Designing a minibinder against a MazG domain

The target is a protein from candidate-phyla bacteria that contains the putative catalytic core domain of the NTP pyrophosphohydrolase MazG.

Target sequence: MKSVTNQKMTIEKLVTEYQEISNFLNKRWPLKDKEQQIFARTMKIVEELGELSDEILTSMNLARDSKIARFSQENMQDEFADVFGSLILLAIELNIDITQVMRKKIDFTRERFGIDKKD

Starting binder, 77 residues: SDEEEQRRHKREFIRALQRAIDLLERLLEAVVNAIAVKNDGESSPEEIEEAKEDAIDAREDFKEAVRKAKEAFKRLQ

Co-folded model of the target and the binder:
């Protein structure tokens, strides 16, 4: 039985759940074709990166006083999740195997920096 | 024709999105600069305020560009 507080999120679960979200969004707000779906997902990433940047500035007191007064760590975490989720949604529209490409990137990065080396 | 109008709307959307991406780059540069100025022990209060205002201005320009890209996307739909 699944519980939100007791579940470990794997990359495979993340991808599966975002596929379900993608299916819902495409049914609820249909677009003409794949090109428009890709455009919408790309535009969303741009927007959410701006929002995350705004939360970063706010966290550092580099915003108007009214915005600083309303800052919460949870809001910044929400904007990070929006950026990350938007990237996953675009990857789905592009048919990118997120698990595979991330495994390859992590392995390459570990090798490049010698992270797994033992002296 | 409908095809010509659709191509025009697509070009308008792509240009609006490119503008928003350009302004996102400028916003990110302003963020990095504001952080550097704030963390520099030699910065005056006036320098910190100027960097803050530059970032606020970049943010406003960026948000307007996003709004315009969304409007252009609606015409493309």
């Amino acid at each position: 039985m699944k519980s939100v507080t007791n579940q470990k999120m794997t990359i495979e679960k993340l991808v599966t759940e975002y596929q379900e979200i993608s299916n819902f969004l495409n049914k609820r707000w249909p677009l003409k074709d794949k090109e428009q779906q890709i455009f919408a997902r790309t535009m969303k990433i741009v927007e959410e990166l701006g929002e995350l940047s705004d939360e970063i500035l706010t966290s550092m007191n580099l915003a108007r006083d009214s915005k600083i007064a309303r800052f919460s760590q949870e809001n910044m975490q929400d904007e990070f999740a929006d950026v990350f989720g938007s990237l996953i949604l675009l990857a789905i529209e592009l048919n990118i195997d997120i698990t595979q490409v991330m495994r390859k990137k992590i392995d390459f990065t570990r090798e490049r920096f010698g992270i797994d080396k033992k002296d | 024709s409908d095809e010509e109008e659709q191509r025009r709307h697509k070009r308008e959307f792509i240009r609006a999105l490119q503008r928003a991406i350009d302004l996102l780059e400028r916003l990110l540069e302003a963020v990095v600069n504001a952080i550097a100025v704030k963390n520099d022990g030699e910065s005056s209060p006036e320098e910190i305020e100027e960097a803050k205002e530059d970032a606020i201005d970049a943010r406003e320009d960026f948000k307007e560009a996003v709004r315009k890209a969304k409007e252009a996307f609606k015409r493309l739909q």

The site is a mostly helical stretch of the target, where hydrophobic Phe39, Met43, Val46 and Leu57 lie among acidic Glu35, Glu47 and Asp54, followed by a loop carrying Leu62, Ala63 and Arg64. The binder meets it with two helices. All structures and binding outcomes here come from prediction rather than measurement. Each mutant is made from the running best, initially the starting binder, and only improvements are carried forward.

Problem. In binder helix 1, Leu17 touches target Met43, and Leu24 touches target Val46 and Leu49. After Leu17Phe/Leu24Arg, does predicted binding go down?

Solution. Yes, sharply. No reliable complex emerges. Burying arginine's charge against hydrophobic residues is a likely cost, though phenylalanine may also crowd the interface.

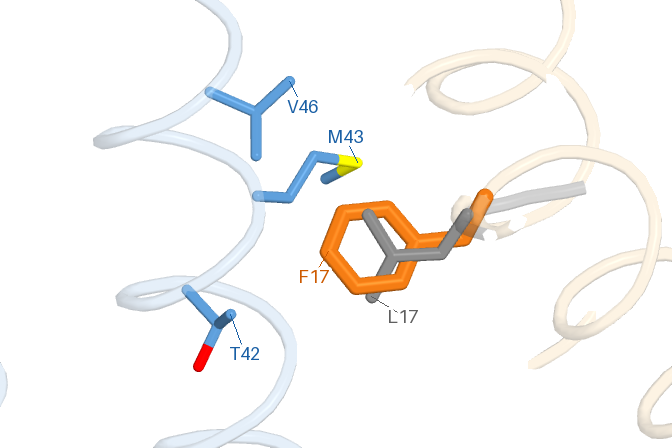
Leu17Phe, with the old side chain gray, the new one orange, and target Thr42, Met43 and Val46 blue. Dashes in these pictures mark polar contacts in a single prediction; the text goes by what most predictions agree on, which may be fewer bonds.

Problem. Binder Leu24 meets target Val46 and Leu49, Lys38 touches target Leu62 and hydrogen-bonds to the Met60 backbone, and Glu60 pairs with target Arg64. Would Leu24Arg/Lys38Leu/Glu60Met be preferred over the running best?

Solution. No, the running best is predicted to bind far better. The mutant's placement is uncertain. Leu24Arg is again a suspect, although two polar interactions also lose their original side chains.

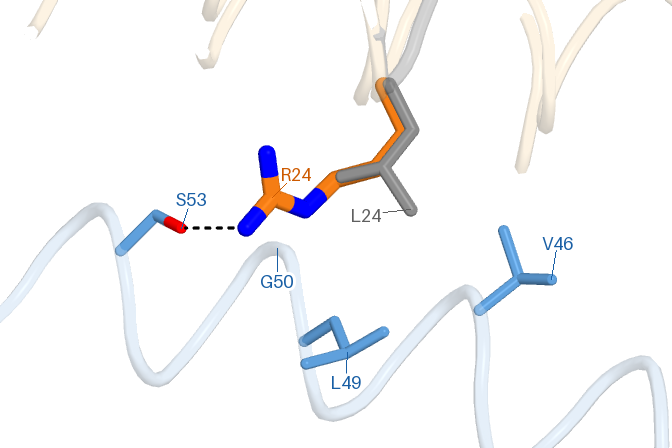
Leu24Arg beside target Val46, Leu49, Gly50 and Ser53.

Problem. Val31 in binder helix 1 touches target Leu57, while Phe73 in helix 2 nestles among target Leu31, Gln36, Phe39, Ala40 and Met43. Is Val31Ser/Phe73Leu an upgrade or a downgrade?

Solution. A predicted downgrade, with no dependable bound structure. Both mutations remove hydrophobic surface, so either could be responsible.

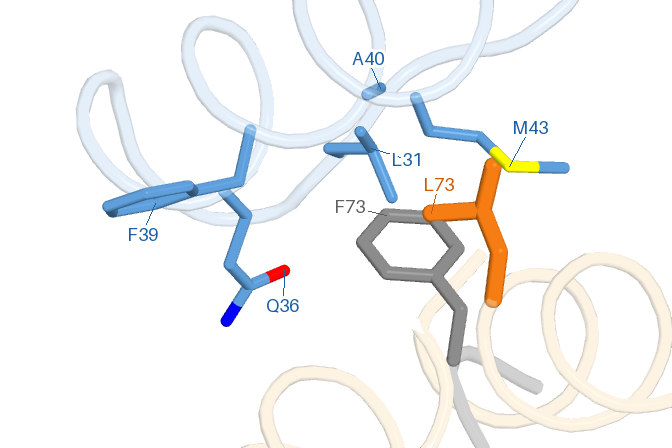
Phe73Leu among target Leu31, Phe39 and Met43.

Problem. In binder helix 1, Ile14 rests against target Phe39, and Ala20 grazes target Val46. Does Ile14Glu/Ala20Val improve predicted binding, or is it a liability?

Solution. It is a liability, and the docking is uncertain. Glutamate probably suits the aromatic neighbor poorly, and valine favors a helix less than alanine does.

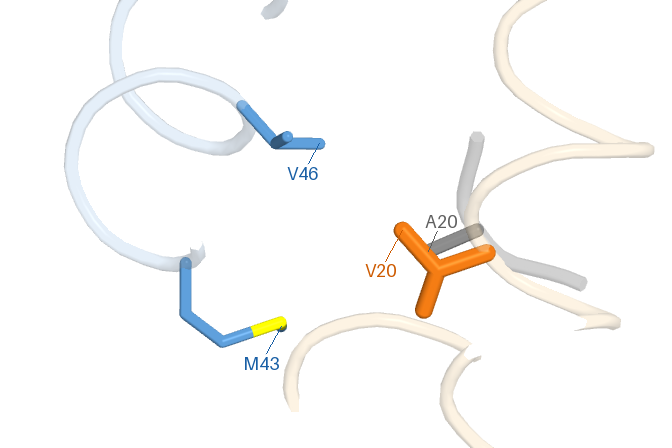
Ala20Val near target Met43 and Val46.

Problem. In binder helix 2, Lys52 touches target Leu62 and Ala63, hydrogen-bonding to the latter's backbone, and Glu60 forms a salt bridge with target Arg64. After Lys52Met/Glu60Arg, does predicted binding fall?

Solution. No, it stays about level. Met52 keeps the packing without the hydrogen bond, Arg60 finds no lasting partner, and binder Ile56 leaves target Ala63. These polar links appear dispensable.

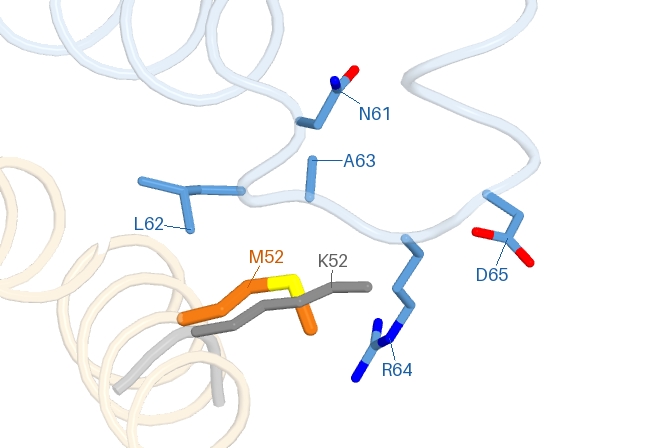
Lys52Met beside target Leu62, Ala63 and Arg64.

Problem. Phe62 in binder helix 2 covers target Val46 and Gly50. Would Phe62Met be preferred over the running best?

Solution. No; neither is predicted to bind better, so the starting binder stays. Flexible methionine keeps both contacts, suggesting the ring is unnecessary. Binder Arg59 gains contacts with target Gly50 and Glu51, without evident benefit.

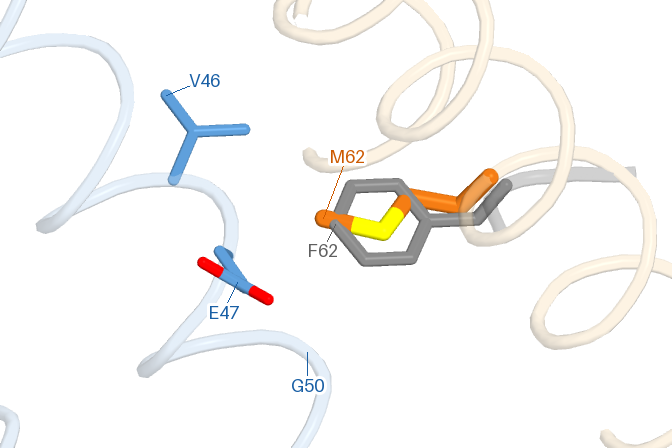
Phe62Met beside target Val46, Glu47 and Gly50.

Problem. In binder helix 1, Leu27 touches target Ser53, and Val31 touches target Leu57. Is Leu27Phe/Val31Met an upgrade or a downgrade?

Solution. A predicted upgrade, and the new running best. Phe27 reaches target Gly50, Ser53 and Leu57, and Met31 spans target Ser53, Ile56 and Leu57, although binder Ala55 draws away from Leu57. Broader packing probably helps, but neither mutation can be credited alone.

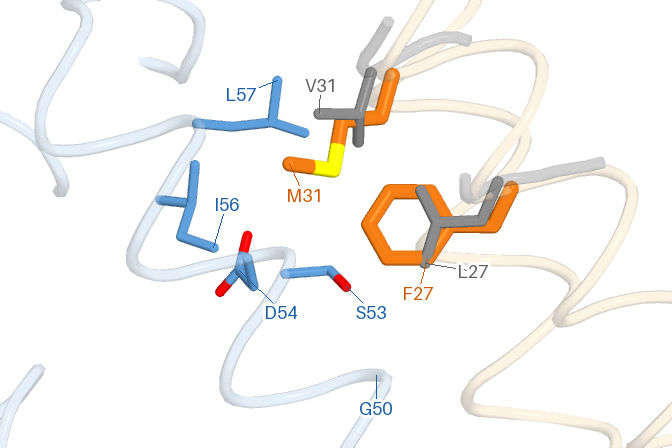
Leu27Phe/Val31Met against target Gly50, Ser53, Ile56 and Leu57.

Problem. In binder helix 2, Ala55 now only brushes target Leu57, while Leu76 touches target Phe39 and makes a backbone hydrogen bond to Gln36. Does Ala55Asn/Leu76Asn improve predicted binding, or is it a liability?

Solution. It is a liability. Asn55 touches target Leu57, Asn76 hydrogen-bonds to target Lys32 and Gln36, and binder Gln77 trades target Leu31 for Gln36. The new hydrogen bonds, competing with water, may not repay the lost hydrophobic packing.

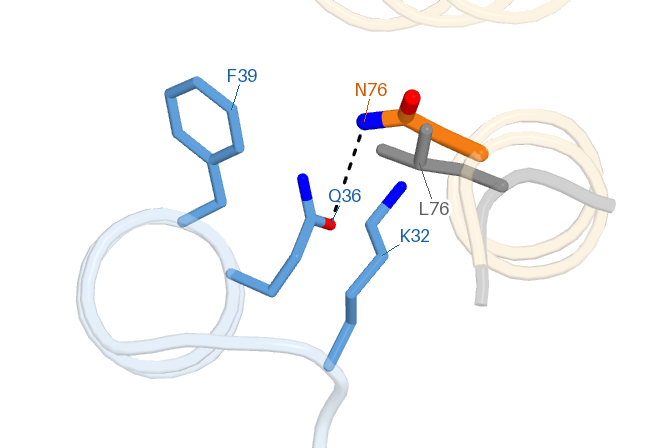
Leu76Asn near target Lys32, Gln36 and Phe39.

Problem. Near the binder's C-terminus, Lys70 touches target Met43 and pairs with Glu47, Phe73 fills the pocket around target Ala40, and Gln77 touches target Leu31. After Lys70Ile/Phe73Met/Gln77His, does predicted binding go down?

Solution. Yes, steeply, and no trustworthy complex results. Removing a salt bridge and the pocket's aromatic occupant together is a plausible cause.

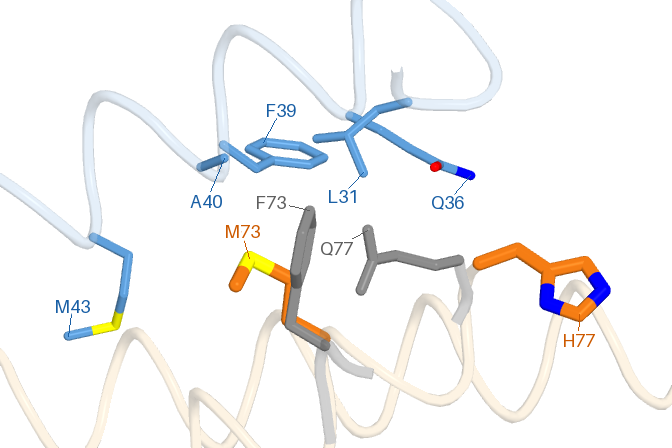
Phe73Met/Gln77His near target Leu31, Gln36, Phe39 and Met43.

Problem. Binder Phe62 still lies over target Val46 and Gly50. Would Phe62Ile be preferred over the running best?

Solution. No, the running best is expected to bind better. Ile62 only skims target Val46, which also loses binder Ile21. Since methionine is tolerated, isoleucine's branching near the backbone may be the difficulty.

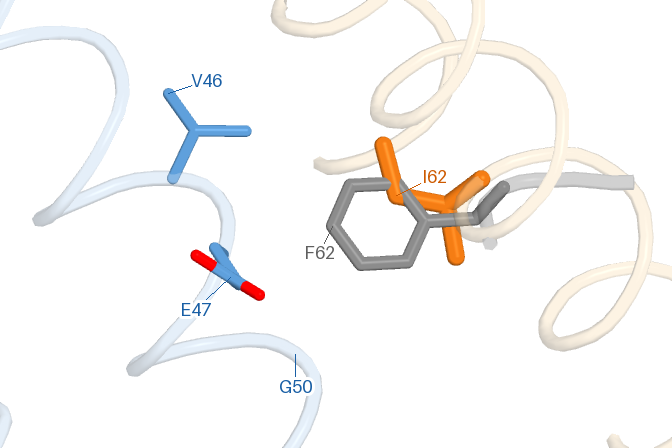
Phe62Ile beside target Val46, Glu47 and Gly50.

Problem. Binder Ala20 grazes target Val46, Lys52 holds target Leu62 and Ala63, and Gln77 meets target Leu31. Is Ala20Phe/Lys52Thr/Gln77His an upgrade or a downgrade?

Solution. A large predicted downgrade. With no reliable placement, contacts cannot explain it, though phenylalanine may be too bulky for alanine's space.

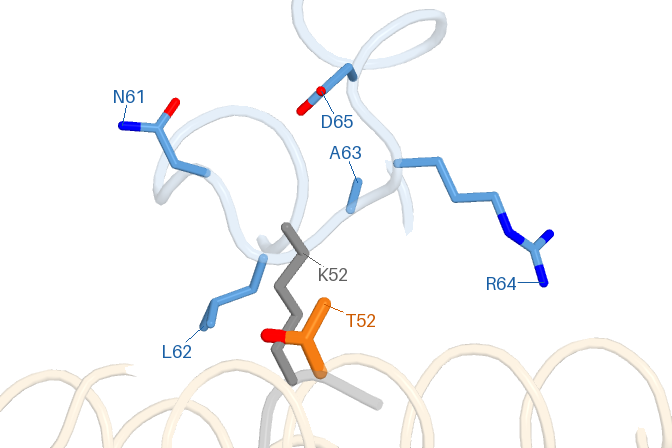
Lys52Thr beside target Leu62, Ala63 and Arg64.

Problem. Phe13 in binder helix 1 sits against target Phe39 and Met43. Does Phe13Trp improve predicted binding, or is it a liability?

Solution. It is a serious liability. Trp13 keeps both partners, but binder Ile14 and Leu76 lose target Phe39, and Leu76 loses its hydrogen bond to target Gln36. The larger ring seems to displace its neighbors.

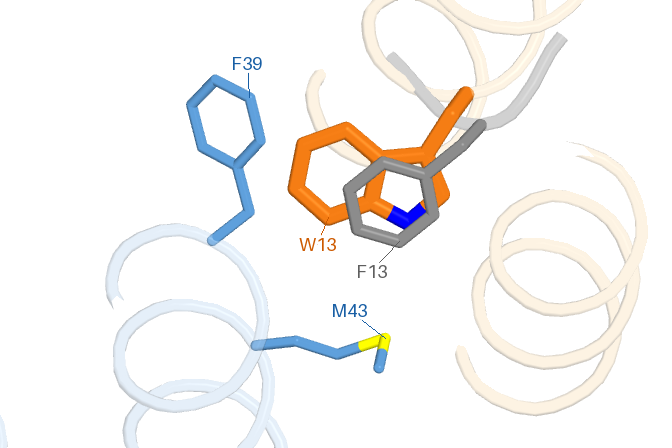
Phe13Trp against target Phe39 and Met43.

Problem. In binder helix 1, Phe27 covers target Gly50, Ser53 and Leu57, and Ala34 brushes target Leu62. After Phe27Trp/Ala34Gly, does predicted binding drop?

Solution. Yes, by a lot, leaving the bound arrangement uncertain. Tryptophan may overfill the space, and glycine may loosen the helix.

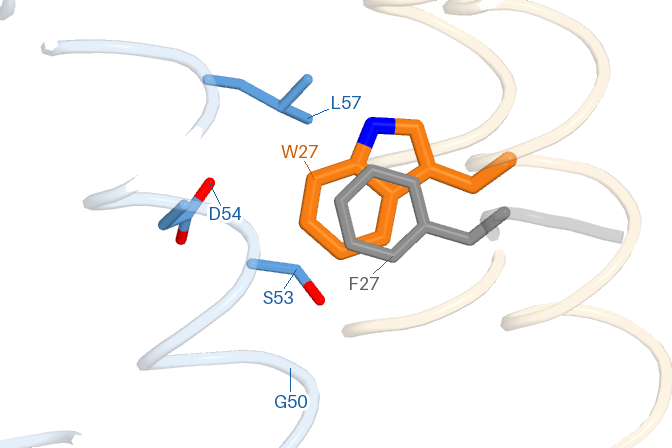
Phe27Trp near target Gly50, Ser53 and Leu57.

Problem. Arg59 in binder helix 2 leans on target Asp54 and forms a salt bridge with it, close to target Lys67. Would Arg59Lys be preferred over the running best?

Solution. Yes, it is predicted to bind better and becomes the running best. Lys59 keeps both interactions with Asp54 without the close approach to Lys67, which probably eases repulsion between positive charges.

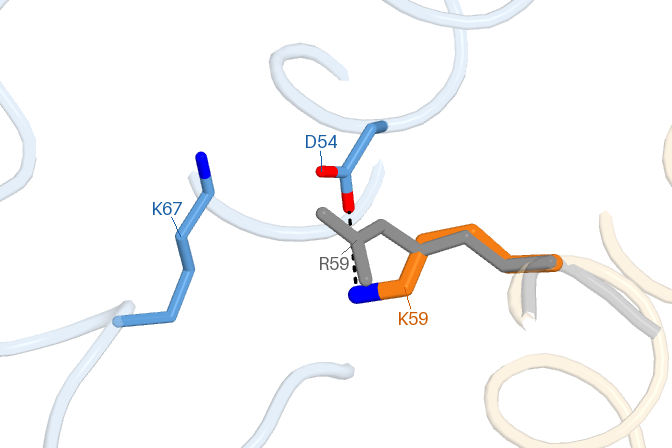
Arg59Lys with target Asp54 and Lys67.

Problem. Binder Lys38 engages target Met60 and Leu62, Glu53 has no regular target partner, and Phe73 occupies the pocket beside target Phe39. Is Lys38Arg/Glu53Asp/Phe73Tyr an upgrade or a downgrade?

Solution. A large predicted downgrade. Arg38 keeps the Met60 hydrogen bond but loses Leu62, Asp53 stays unengaged, and Tyr73 touches only target Leu31, Ala40 and Met43. Binder Lys10 and Leu76 also leave Phe39. Tyrosine's hydroxyl may disturb this pocket, though its effect is not isolated.

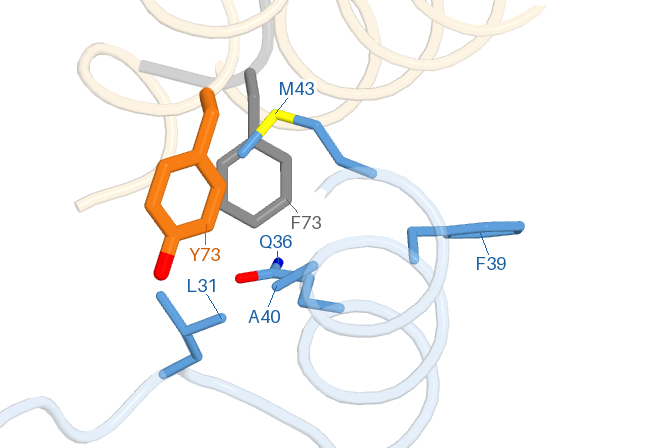
Phe73Tyr among target Leu31, Phe39, Ala40 and Met43.

Problem. In binder helix 1, Lys10 pairs with target Glu35 and touches Phe39, while Ile35 meets target Met60. Does Lys10Tyr/Ile35Trp improve predicted binding, or is it a liability?

Solution. It is a major liability. Tyr10 keeps Phe39 without the salt bridge, and Trp35 merely skims target Met60 and Leu62. Binder Phe27 loses target Gly50, and binder Leu76 loses Phe39. Lost charge pairing and ill-fitting bulk may both contribute.

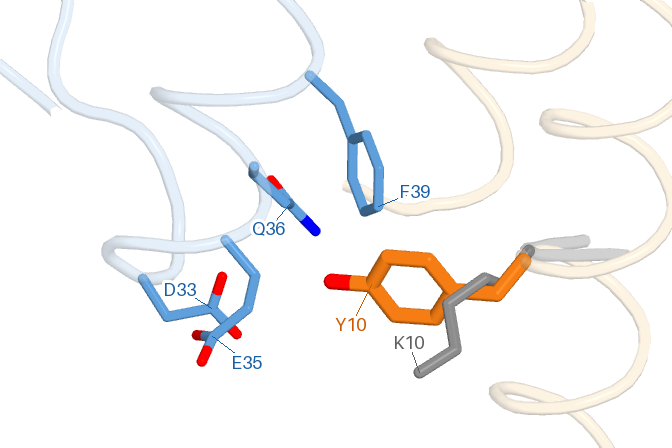
Lys10Tyr near target Glu35 and Phe39.

Problem. Binder Phe27 touches target Gly50, Ser53 and Leu57, Phe62 covers target Val46 and Gly50, and Lys63 now pairs with target Asp54. After Phe27Leu/Phe62Gln/Lys63Gln, does predicted binding go down?

Solution. No, it goes up instead, and the mutant is kept. Leu27 retains Gly50 and Ser53, Gln62 hydrogen-bonds to the Val46 backbone, and Gln63 grazes target Glu51. Binder Ala55 regains Leu57, although binder Ile21 leaves Val46, and binder Lys10 and Leu76 leave target Phe39. Less crowding and the new hydrogen bond may together outweigh these losses.

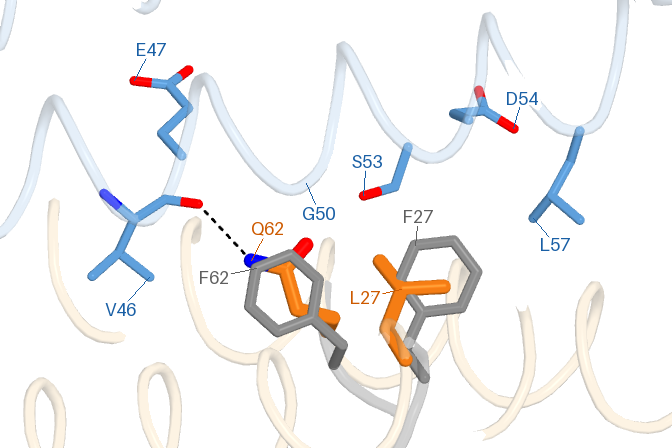
Phe27Leu/Phe62Gln beside target Val46, Gly50, Ser53 and Leu57.

The overall best carries Val31Met/Arg59Lys/Phe62Gln/Lys63Gln, with position 27 back at leucine. It is predicted to bind far better than the start, and its interface is modelled with confidence.

Final sequence: SDEEEQRRHKREFIRALQRAIDLLERLLEAMVNAIAVKNDGESSPEEIEEAKEDAIDAKEDQQEAVRKAKEAFKRLQ

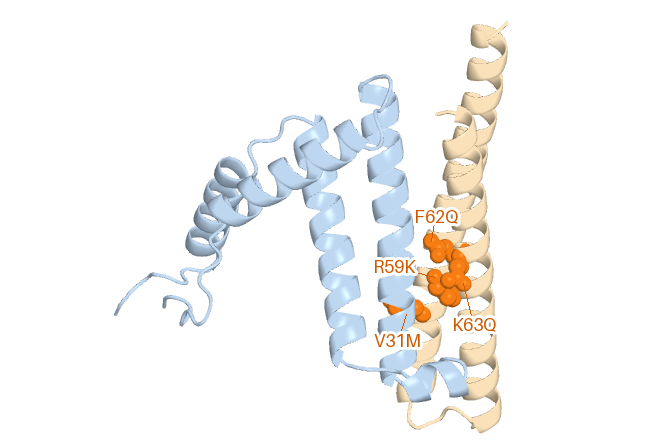
The final complex, with the target pale blue, the binder pale orange, and side chains that differ from the start as orange spheres.

The predictions favor a closely fitted hydrophobic face: binder Phe13, Ile14, Leu17 and Phe73 around target Phe39 and Met43, binder Leu24 against target Val46 and Leu49, and binder Leu27 and Met31 along target Gly50 to Leu57. Binder lysines 10, 70 and 59 face target Glu35, Glu47 and Asp54, with lysine preferred to arginine at 59. Binder position 62 accepts phenylalanine, methionine or, in the best combination, a glutamine that reaches the target backbone.

The predictions disfavor tryptophan at binder position 13 and isoleucine at 62. Less directly, since these mutations come in groups, they advise against charges at 14 and 24, large rings at 20 and 35, tryptophan at 27, and replacing Phe73.